# Mutational analysis of a nanobody against a WXG100 protein

The target is a WXG100 family type VII secretion target from Chloroflexota.

Target sequence: MTEITVVDFNATESGAMTLIDVFENLQKQIAMIAFAMDHISETGRGEWIEALQDDMENLMDQIDNASVVAVELSEFLLNMVVTFRGYLTVDDDFGEDF

Starting nanobody, numbered sequentially along the chain rather than by an antibody scheme: EVQLVESGGGLVQAGGSLRLSCAASGFTISNYITTWYRQAPGKEREWVAAIAKLDIIDYADSVKGRFTISRDNSKNTVYLQMNSLKPEDTAVYYCNVRILDSSGSWQRYWGQGTQVTVSS

This is the structural model for those sequences.
């Protein structure tokens, strides 16, 4: 019997797309919070409001950096699925014993 | 050098349209939130519209349905299409971005503004 680990290609593809969706939704919500903070009148701003805005923008930047990694991981996983399907599947002409 | 240059302002009759441009240099505008503000004489600066990554967009209630913000990444430019203009839209319009500098500090940049005047 084979010792090859069986990859669930459908679950891997689904997980990769979910990861992308989660980060996009997070980016959207953080952007909407940033927009709301920008609505505060400049005459109503204090140094602590500015510091909070800086913190929110740092968080948004960190989420953006993480989403780049998440997209790269998702693309790697999807490419791996395509590649290993080719290796684990007998040649189409050869494997078409059906 | 980071620079924002607004253009496209002018005199227009009520009901008319103008398209403002915010041309960016020294950074990639699509990496940051670009915000349009306006300020009429004797009034506080008013938030008008913003565009972030993934074309996430919001508008002030007073302009929603009449103004459209957009971005052309190939020209590194953000636009504000203003339709159905009213005399109360008369103001100097500014674009603004906050950019993370190499020291890890957020810096706010403003353009010089472009005048929009809407006559009755």
């Amino acid at each position: 019997m084979t010792e090859i680990t069986v990859v669930d290609f459908n679950a891997t593809e689904s997980g990769a797309m979910t990861l992308i969706d989660v980060f996009e939704n997070l980016q959207k919500q953080i952007a909407m919070i940033a927009f709301a903070m920008d609505h505060i009148s400049e005459t109503g701003r204090g140094e602590w409001i500015e510091a909070l805005q800086d913190d929110m923008e740092n968080l948004m930047d960190q989420i953006d950096n993480a989403s780049v990694v998440a997209v790269e991981l998702s693309e790697f996983l999807l490419n791996m699925v395509v590649t290993f399907r080719g290796y684990l599947t007998v040649d189409d002409d050869f494997g078409e014993d059906f | 050098e980071v620079q924002l240059v607004e253009s496209g302002g002018g005199l227009v009759q009520a009901g008319g349209s103008l398209r403002l441009s915010c041309a960016a240099s020294g950074f990639t505008i699509s990496n940051y939130i670009t915000t349009w503000y306006r300020q009429a004489p004797g009034k506080e600066r008013e938030w008008v519209a913003a565009i972030a990554k993934l074309d996430i967009i919001d508008y002030a209630d007073s302009v929603k349905g009449r103004f459209t913000i957009s971005r052309d990444n190939s020209k590194n430019t953000v636009y504000l299409q203003m339709n159905s203009l009213k005399p109360e839209d008369t103001a100097v319009y500014y674009c603004n971005v906050r950019i993370l500098d190499s020291s890890g500090s957020w810096q706010r940049y403003w353009g010089q503004g472009t005048q929009v005047t809407v006559s009755s």

Every structure and outcome below reflects a computer model's view of the interface, and none is a laboratory measurement.

Mutant 1. Binding to the target under Gly104Leu is predicted to be impaired. The binder's Gly104, in CDR3, makes no steady contact, yet with leucine there the model cannot place the nanobody reliably. The contacts do not explain the loss, and the starting design remains the incumbent.

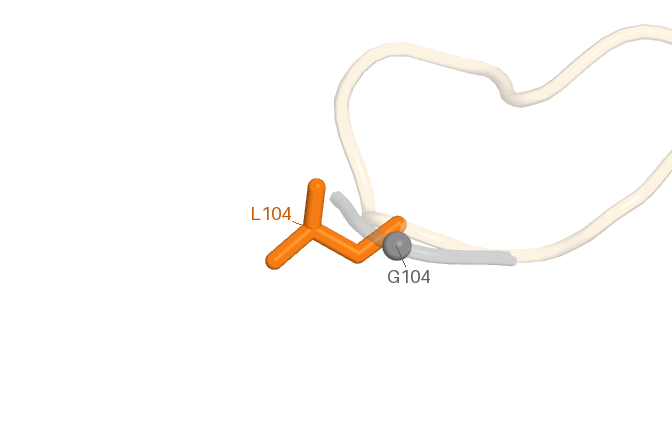
Gly104Leu is overlaid on the earlier pose, with the old side chain gray, the new one orange and no target residue (blue in these close-ups) near enough to draw. Throughout, dashed lines are the polar contacts of just the one model drawn; some don't hold up in repeat predictions, and the text doesn't count them.

Mutant 2. For the Ala52Glu + Trp106Arg + Gln107Gly variant, the predicted strength of binding shrinks. In the incumbent, Ala52 of CDR2 rests against target Phe35. In CDR3, Trp106 lies on target Glu57 and Asp61 and hydrogen-bonds to target Asn58, while Gln107 has no regular partner. The mutant has no dependable pose. A carboxylate beside an aromatic ring may be costly, but the three mutations cannot be separated.

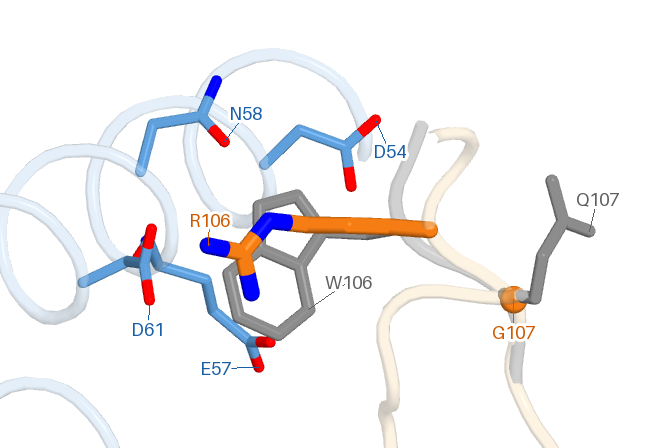
Trp106Arg and Gln107Gly are overlaid on the earlier pose beside target Asp54, Glu57, Asn58 and Asp61.

Mutant 3. If the binder takes on Arg98Asn, its modelled engagement with the target is severely impaired. Arg98 of CDR3 packs against target Gln53 and forms salt bridges with target Asp54 and Glu57. Asparagine is short and neutral, and no convincing complex emerges with it. This single mutation suggests that the acidic patch needs a long, positively charged partner.

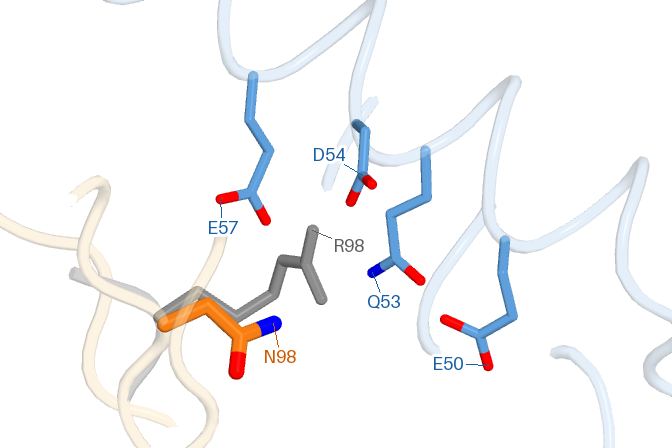
Arg98Asn is overlaid on the earlier pose near target Glu50, Gln53, Asp54 and Glu57.

Mutant 4. Binding of the target after Leu54Ile + Ile57Asn + Asp58Asn is predicted to deteriorate sharply. All three sit in CDR2, where Leu54 contacts target Glu24 and Gln27, Ile57 grazes target Phe35, and Asp58 lies against target Met32 and Phe35. The mutant's placement is uncertain. These changes in branching, polarity and charge may disturb the loop, though none can be blamed individually.

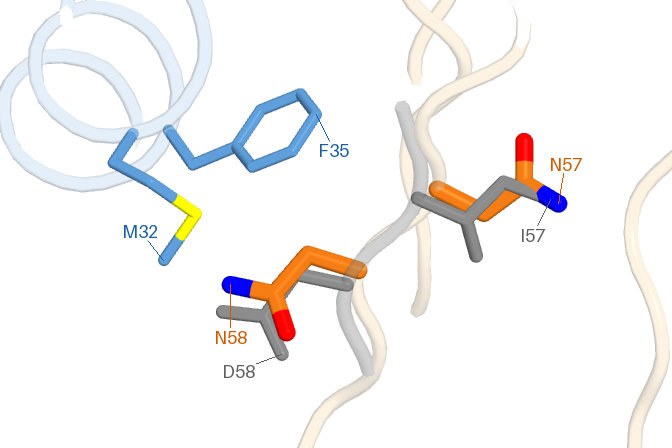
Asp58Asn and Ile57Asn are shown with target Met32 and Phe35.

Mutant 5. Binding under Leu54Phe + Asp58Ser is predicted to be preserved. The binder's Phe54 keeps the contact with target Gln27 and exchanges target Glu24 for Asp64, while its Ile56 also reaches that glutamine. Ser58 rests on target Met32 and Phe35 as the aspartate did, so a negative charge there appears dispensable in this combination. With no clear gain, the incumbent stays.

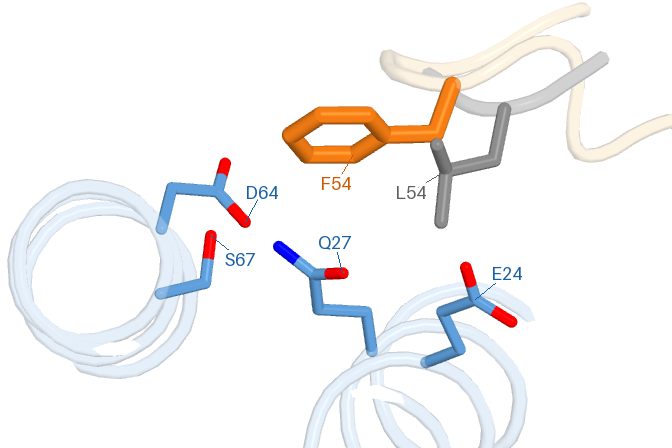
Leu54Phe is shown with target Glu24, Gln27, Asp64 and Ser67.

Mutant 6. For the Ala52Met + Trp106Tyr + Arg108Lys variant, the computed strength of binding falls steeply. The mutations alter the binder's small residue against target Phe35, its indole over target Glu57 and Asp61, and the CDR3 arginine that hydrogen-bonds to target Gln53. The model finds no trustworthy arrangement. Methionine may crowd the phenylalanine, although the two conservative changes could also contribute.

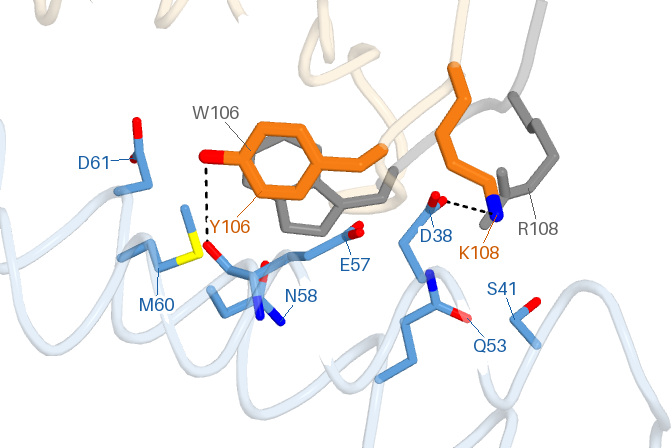
Trp106Tyr and Arg108Lys are shown with target residues including Asp38, Gln53, Glu57, Asn58 and Asp61.

Mutant 7. If the binder takes on Ile57Thr + Asp58Asn, its engagement with the target is expected to be impaired. The original residues brush target Phe35 and pack against target Met32 and Phe35, respectively, and the mutant does not dock convincingly. As in mutant 4, Asp58Asn accompanies a polar replacement of the binder's Ile57, so either could be responsible.

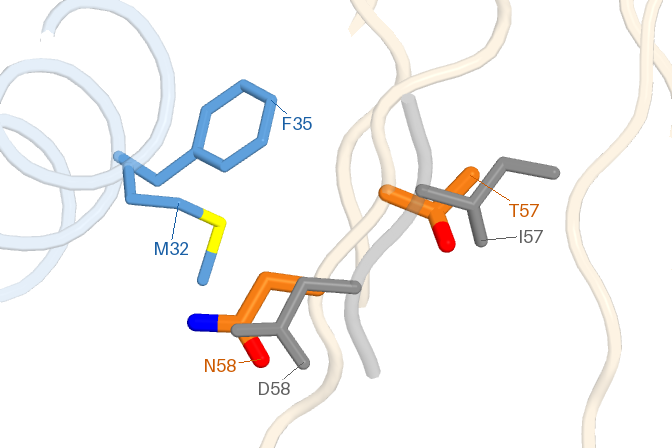
Asp58Asn and Ile57Thr appear beside target Met32 and Phe35.

Mutant 8. Binding after Leu54Ser + Asp55Gly + Gln107Arg is predicted to deteriorate greatly. Of the three binder residues, only Leu54 has steady contacts, with target Glu24 and Gln27. The new complex is too uncertain to interpret. Serine offers less surface and glycine may loosen CDR2, but both explanations are conjecture.

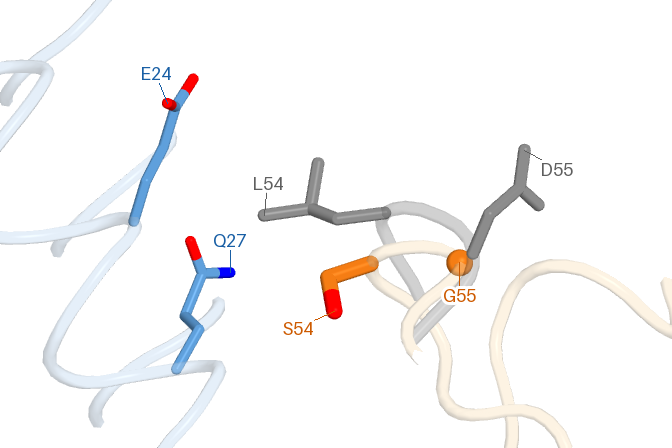
Leu54Ser and Asp55Gly are overlaid on the earlier pose near target Glu24 and Gln27.

Mutant 9. Binding to the target under Leu54Arg is predicted to be improved. Leucine merely packs against target Glu24 and Gln27. Arginine keeps the Gln27 packing, hydrogen-bonds to target Gln27 and Ser67, and forms a salt bridge with target Asp64. Elsewhere in the binder, Lys53 loses its packing on that aspartate and Tyr37 gains a hydrogen bond to the backbone of target Asp38. A long cationic side chain apparently suits this polar, acidic surface, and the mutant becomes the incumbent.

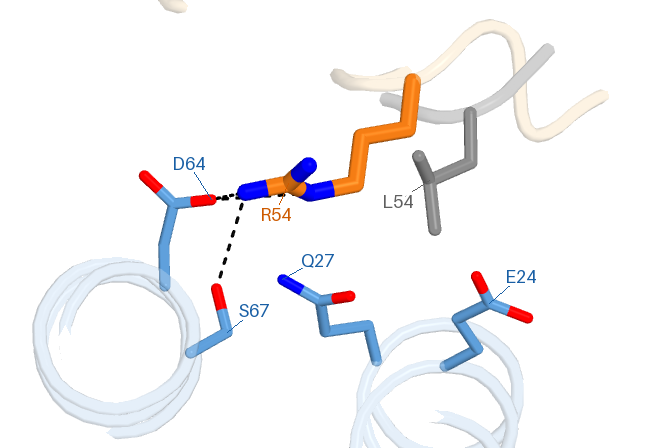
Leu54Arg is shown with target Glu24, Gln27, Asp64 and Ser67.

Mutant 10. For the Ile99Val + Gly104Leu + Trp106Arg variant, the predicted strength of binding grows. Like the tryptophan, Arg106 packs on target Asp54 and Glu57 and hydrogen-bonds to target Asn58. It adds salt bridges to target Glu57 and Asp61 and a backbone hydrogen bond with target Asp54. Leu104 makes a backbone hydrogen bond with target Asn58, while binder position 99 still has no steady contact. The binder's Lys53 gains a salt bridge to target Asp61, although Arg54 loses its hydrogen bond to target Gln27.

Charge complementarity is a plausible explanation, but no mutation is isolated here. Gly104Leu and Trp106Arg each appeared in an earlier, poorer mutant, so context evidently matters. All three mutations pass into the new incumbent.

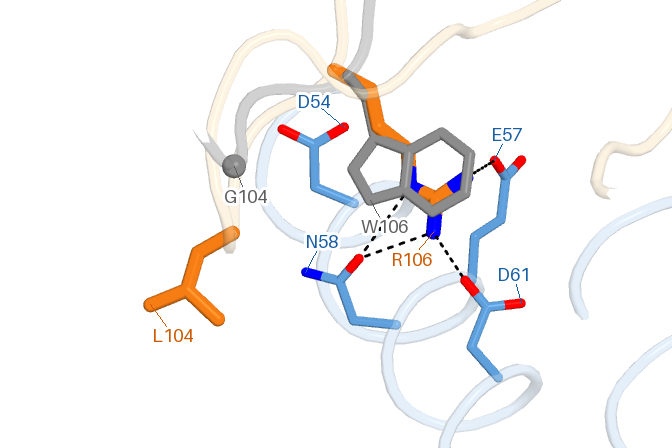
Trp106Arg and Gly104Leu are shown with target Asp54, Glu57, Asn58 and Asp61.

Mutant 11. If the binder takes on Ala52Gly + Arg98Ser + Leu104Pro, its modelled engagement with the target is impaired. Gly52 only skims target Phe35, and Pro104 loses the backbone hydrogen bond with target Asn58. Ser98 gives up the arginine's salt bridges to target Glu50, Asp54 and Glu57 for a faint touch on target Asp38. The binder's Tyr37 gains contact with target His39, but its Trp47 leaves target Phe35. The lost charge pairing probably contributes, in agreement with mutant 3.

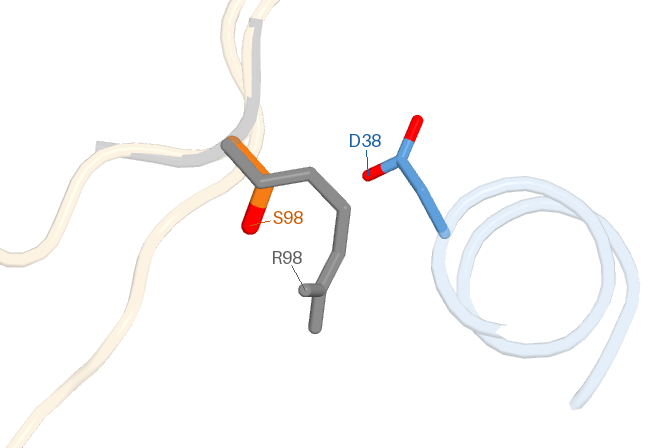
Arg98Ser is shown near target Asp38, with the old binder overlaid on the new pose.

Mutant 12. Binding after Ile51Leu + Arg54Pro + Arg108Asn is predicted to deteriorate severely. The incumbent's Ile51, in CDR2, has only marginal contact with target Phe35. Its Arg54 pairs with target Asp64, and its Arg108 pairs with target Asp38 and Glu50, despite lying near the like charge of target Arg45. No reliable pose remains, perhaps because both positive charges are removed and proline constrains the loop.

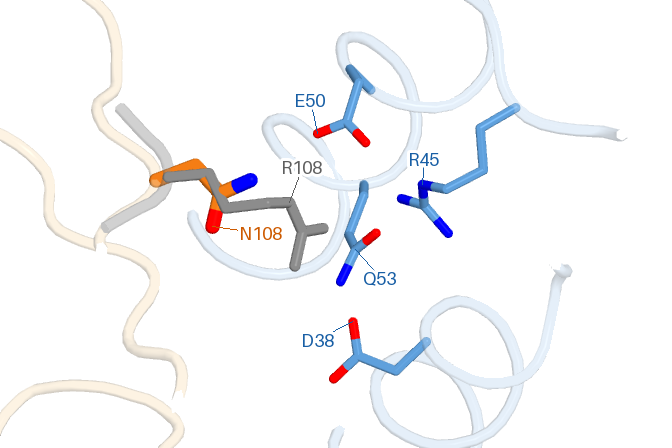
Arg108Asn is overlaid on the earlier pose among target Asp38, Arg45, Glu50 and Gln53.

Mutant 13. Binding under Asp58Met + Leu104Val is predicted to be greatly impaired. The binder's Asp58 sits against target Met32 and Phe35, and its Leu104 has a backbone hydrogen bond with target Asn58. Methionine might seem a natural match for those hydrophobic neighbors, yet the model cannot settle on a complex. Space may be limited, or the branched valine may disturb CDR3.

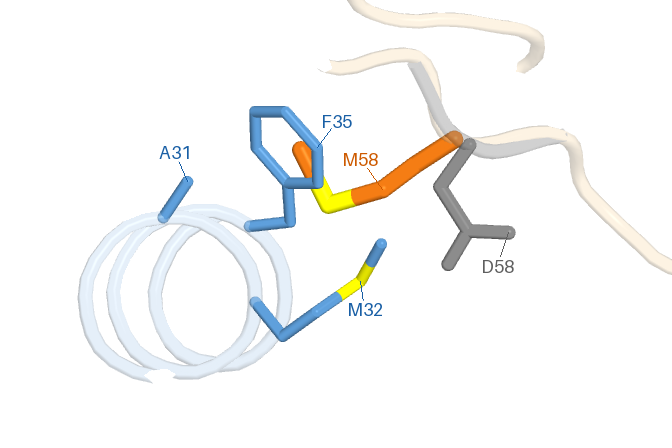
Asp58Met is overlaid on the earlier pose beside target Ala31, Met32 and Phe35.

Mutant 14. For the Arg98Tyr variant, the computed strength of binding shrinks drastically. The binder's Arg98 pairs with target Glu50, Asp54 and Glu57 and hydrogen-bonds to the backbone of that Glu50. Tyrosine is large and can donate a hydrogen bond, but it gives no credible pose. Together with mutant 3, this suggests that the site needs charge and that bulk cannot substitute.

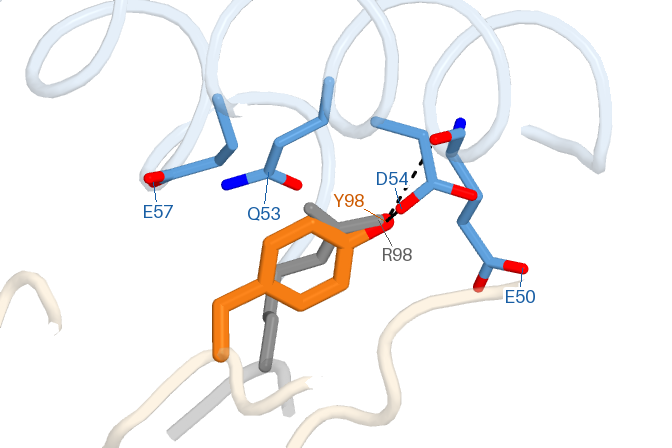
Arg98Tyr is shown with target Glu50, Gln53, Asp54 and Glu57.

Mutant 15. If the binder takes on Asp58Tyr + Ser103Ala, its engagement with the target is expected to be heavily impaired. Ser103 of CDR3 only brushes target Asn58, whereas the binder's Asp58 packs on target Met32 and Phe35. The mutant's position is unresolved. As with methionine, crowding at binder position 58 is plausible, though the accompanying mutation leaves this unproven.

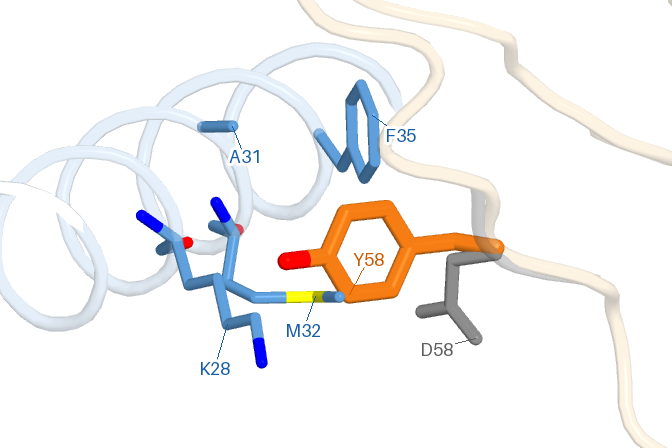
Asp58Tyr is overlaid on the earlier pose near target Lys28, Ala31, Met32 and Phe35.

Mutant 16. Binding after Arg54Ile + Arg106Gln is predicted to deteriorate markedly. The binder's Arg54 pairs with target Asp64, and its Arg106 with target Glu57 and Asp61. Neither neutral replacement can form a salt bridge, and the model no longer positions the nanobody with confidence. Weaker electrostatic attraction is a reasonable inference, but each site's share is unknown.

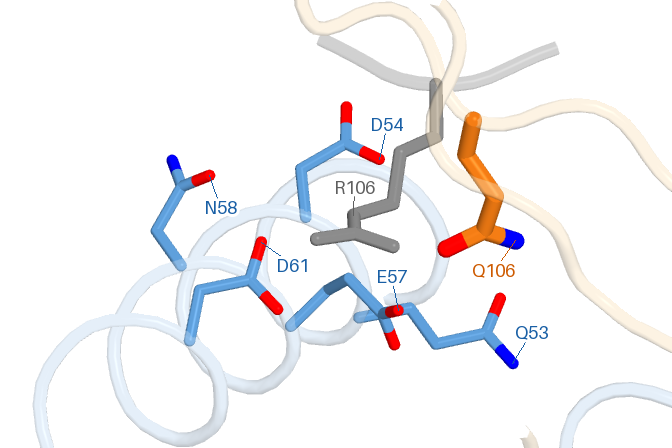
Arg106Gln is shown with target Gln53, Asp54, Glu57, Asn58 and Asp61.

Mutant 17. Binding under Ala52Ile + Arg54Gln + Arg98Ile is predicted to be severely impaired. The mutations enlarge the binder residue against target Phe35 and remove the charges facing target Asp64 and the Glu50, Asp54 and Glu57 cluster. No well-defined complex results. Given mutants 3 and 14, losing the binder's Arg98 may be sufficient explanation.

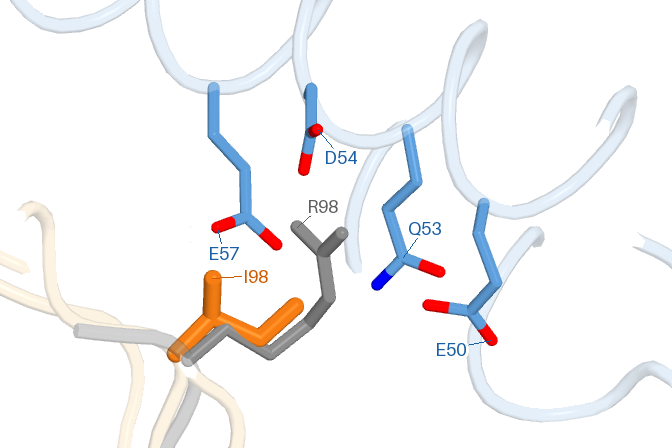
Arg98Ile is overlaid on the earlier pose near target Glu50, Gln53, Asp54 and Glu57.

Mutant 18. For the Thr35Arg + Leu104Thr variant, the predicted strength of binding grows. Thr35 of CDR1 hydrogen-bonds to target Asp38, whereas Arg35 packs against it and forms salt bridges with both it and target Glu57. Thr104 keeps the backbone hydrogen bond with target Asn58. The binder's Trp47 gains a hydrogen bond to target Asp38, while its Arg108 loses the salt bridge there. The added charge probably helps, although the mutations are not tested separately. Both are carried forward.

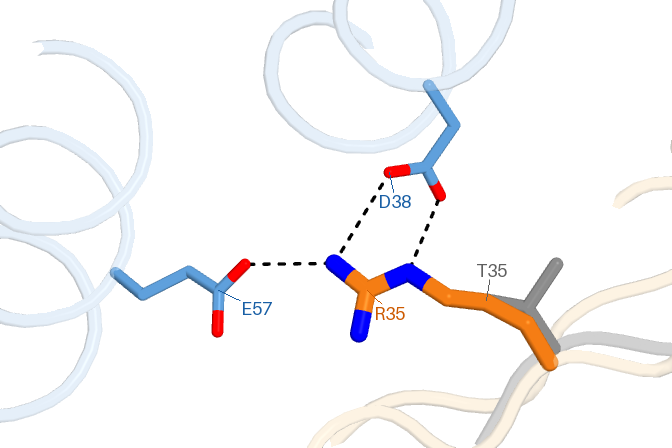
Thr35Arg is shown with target Asp38 and Glu57.

Mutant 18 is the best design overall, differing from the start by Thr35Arg + Leu54Arg + Ile99Val + Gly104Thr + Trp106Arg. Its predicted binding is far better than that of the starting nanobody, though the modelled interface is only moderately confident.

Final sequence: EVQLVESGGGLVQAGGSLRLSCAASGFTISNYITRWYRQAPGKEREWVAAIAKRDIIDYADSVKGRFTISRDNSKNTVYLQMNSLKPEDTAVYYCNVRVLDSSTSRQRYWGQGTQVTVSS

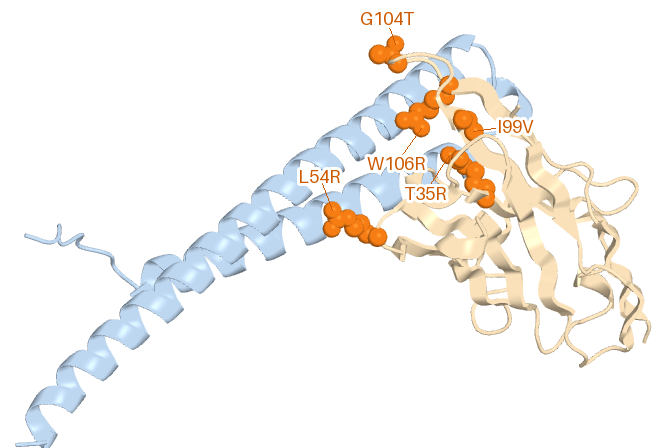
The final complex has the target in pale blue, the binder in pale orange and the side chains that differ from the start as orange spheres.

The predictions favor a binder that meets this target's acidic helical surface with long, positively charged side chains. The binder's Arg98, facing target Glu50, Asp54 and Glu57, and its Arg54, facing target Asp64 and Ser67, have the most direct support, from single mutations. Its Arg35 (to target Asp38 and Glu57) and Arg106 (to target Glu57 and Asp61) are supported only in combinations. The binder's Lys53 and Arg108 extend this charge pairing, and its position 104, as leucine or threonine, supplies a backbone hydrogen bond with target Asn58.

Around target Phe35, the predictions favor retaining the packing of the binder's Ile33, Trp47, Ala50, Ala52 and Ile56, with a compact aspartate or serine at position 58. They weigh most clearly against replacing the binder's Arg98 with a neutral residue. More tentatively, since the evidence comes from combined mutations, they disfavor removing the other interface arginines, changing Ala52, making Ile57 polar, or placing asparagine or a bulky residue at binder position 58.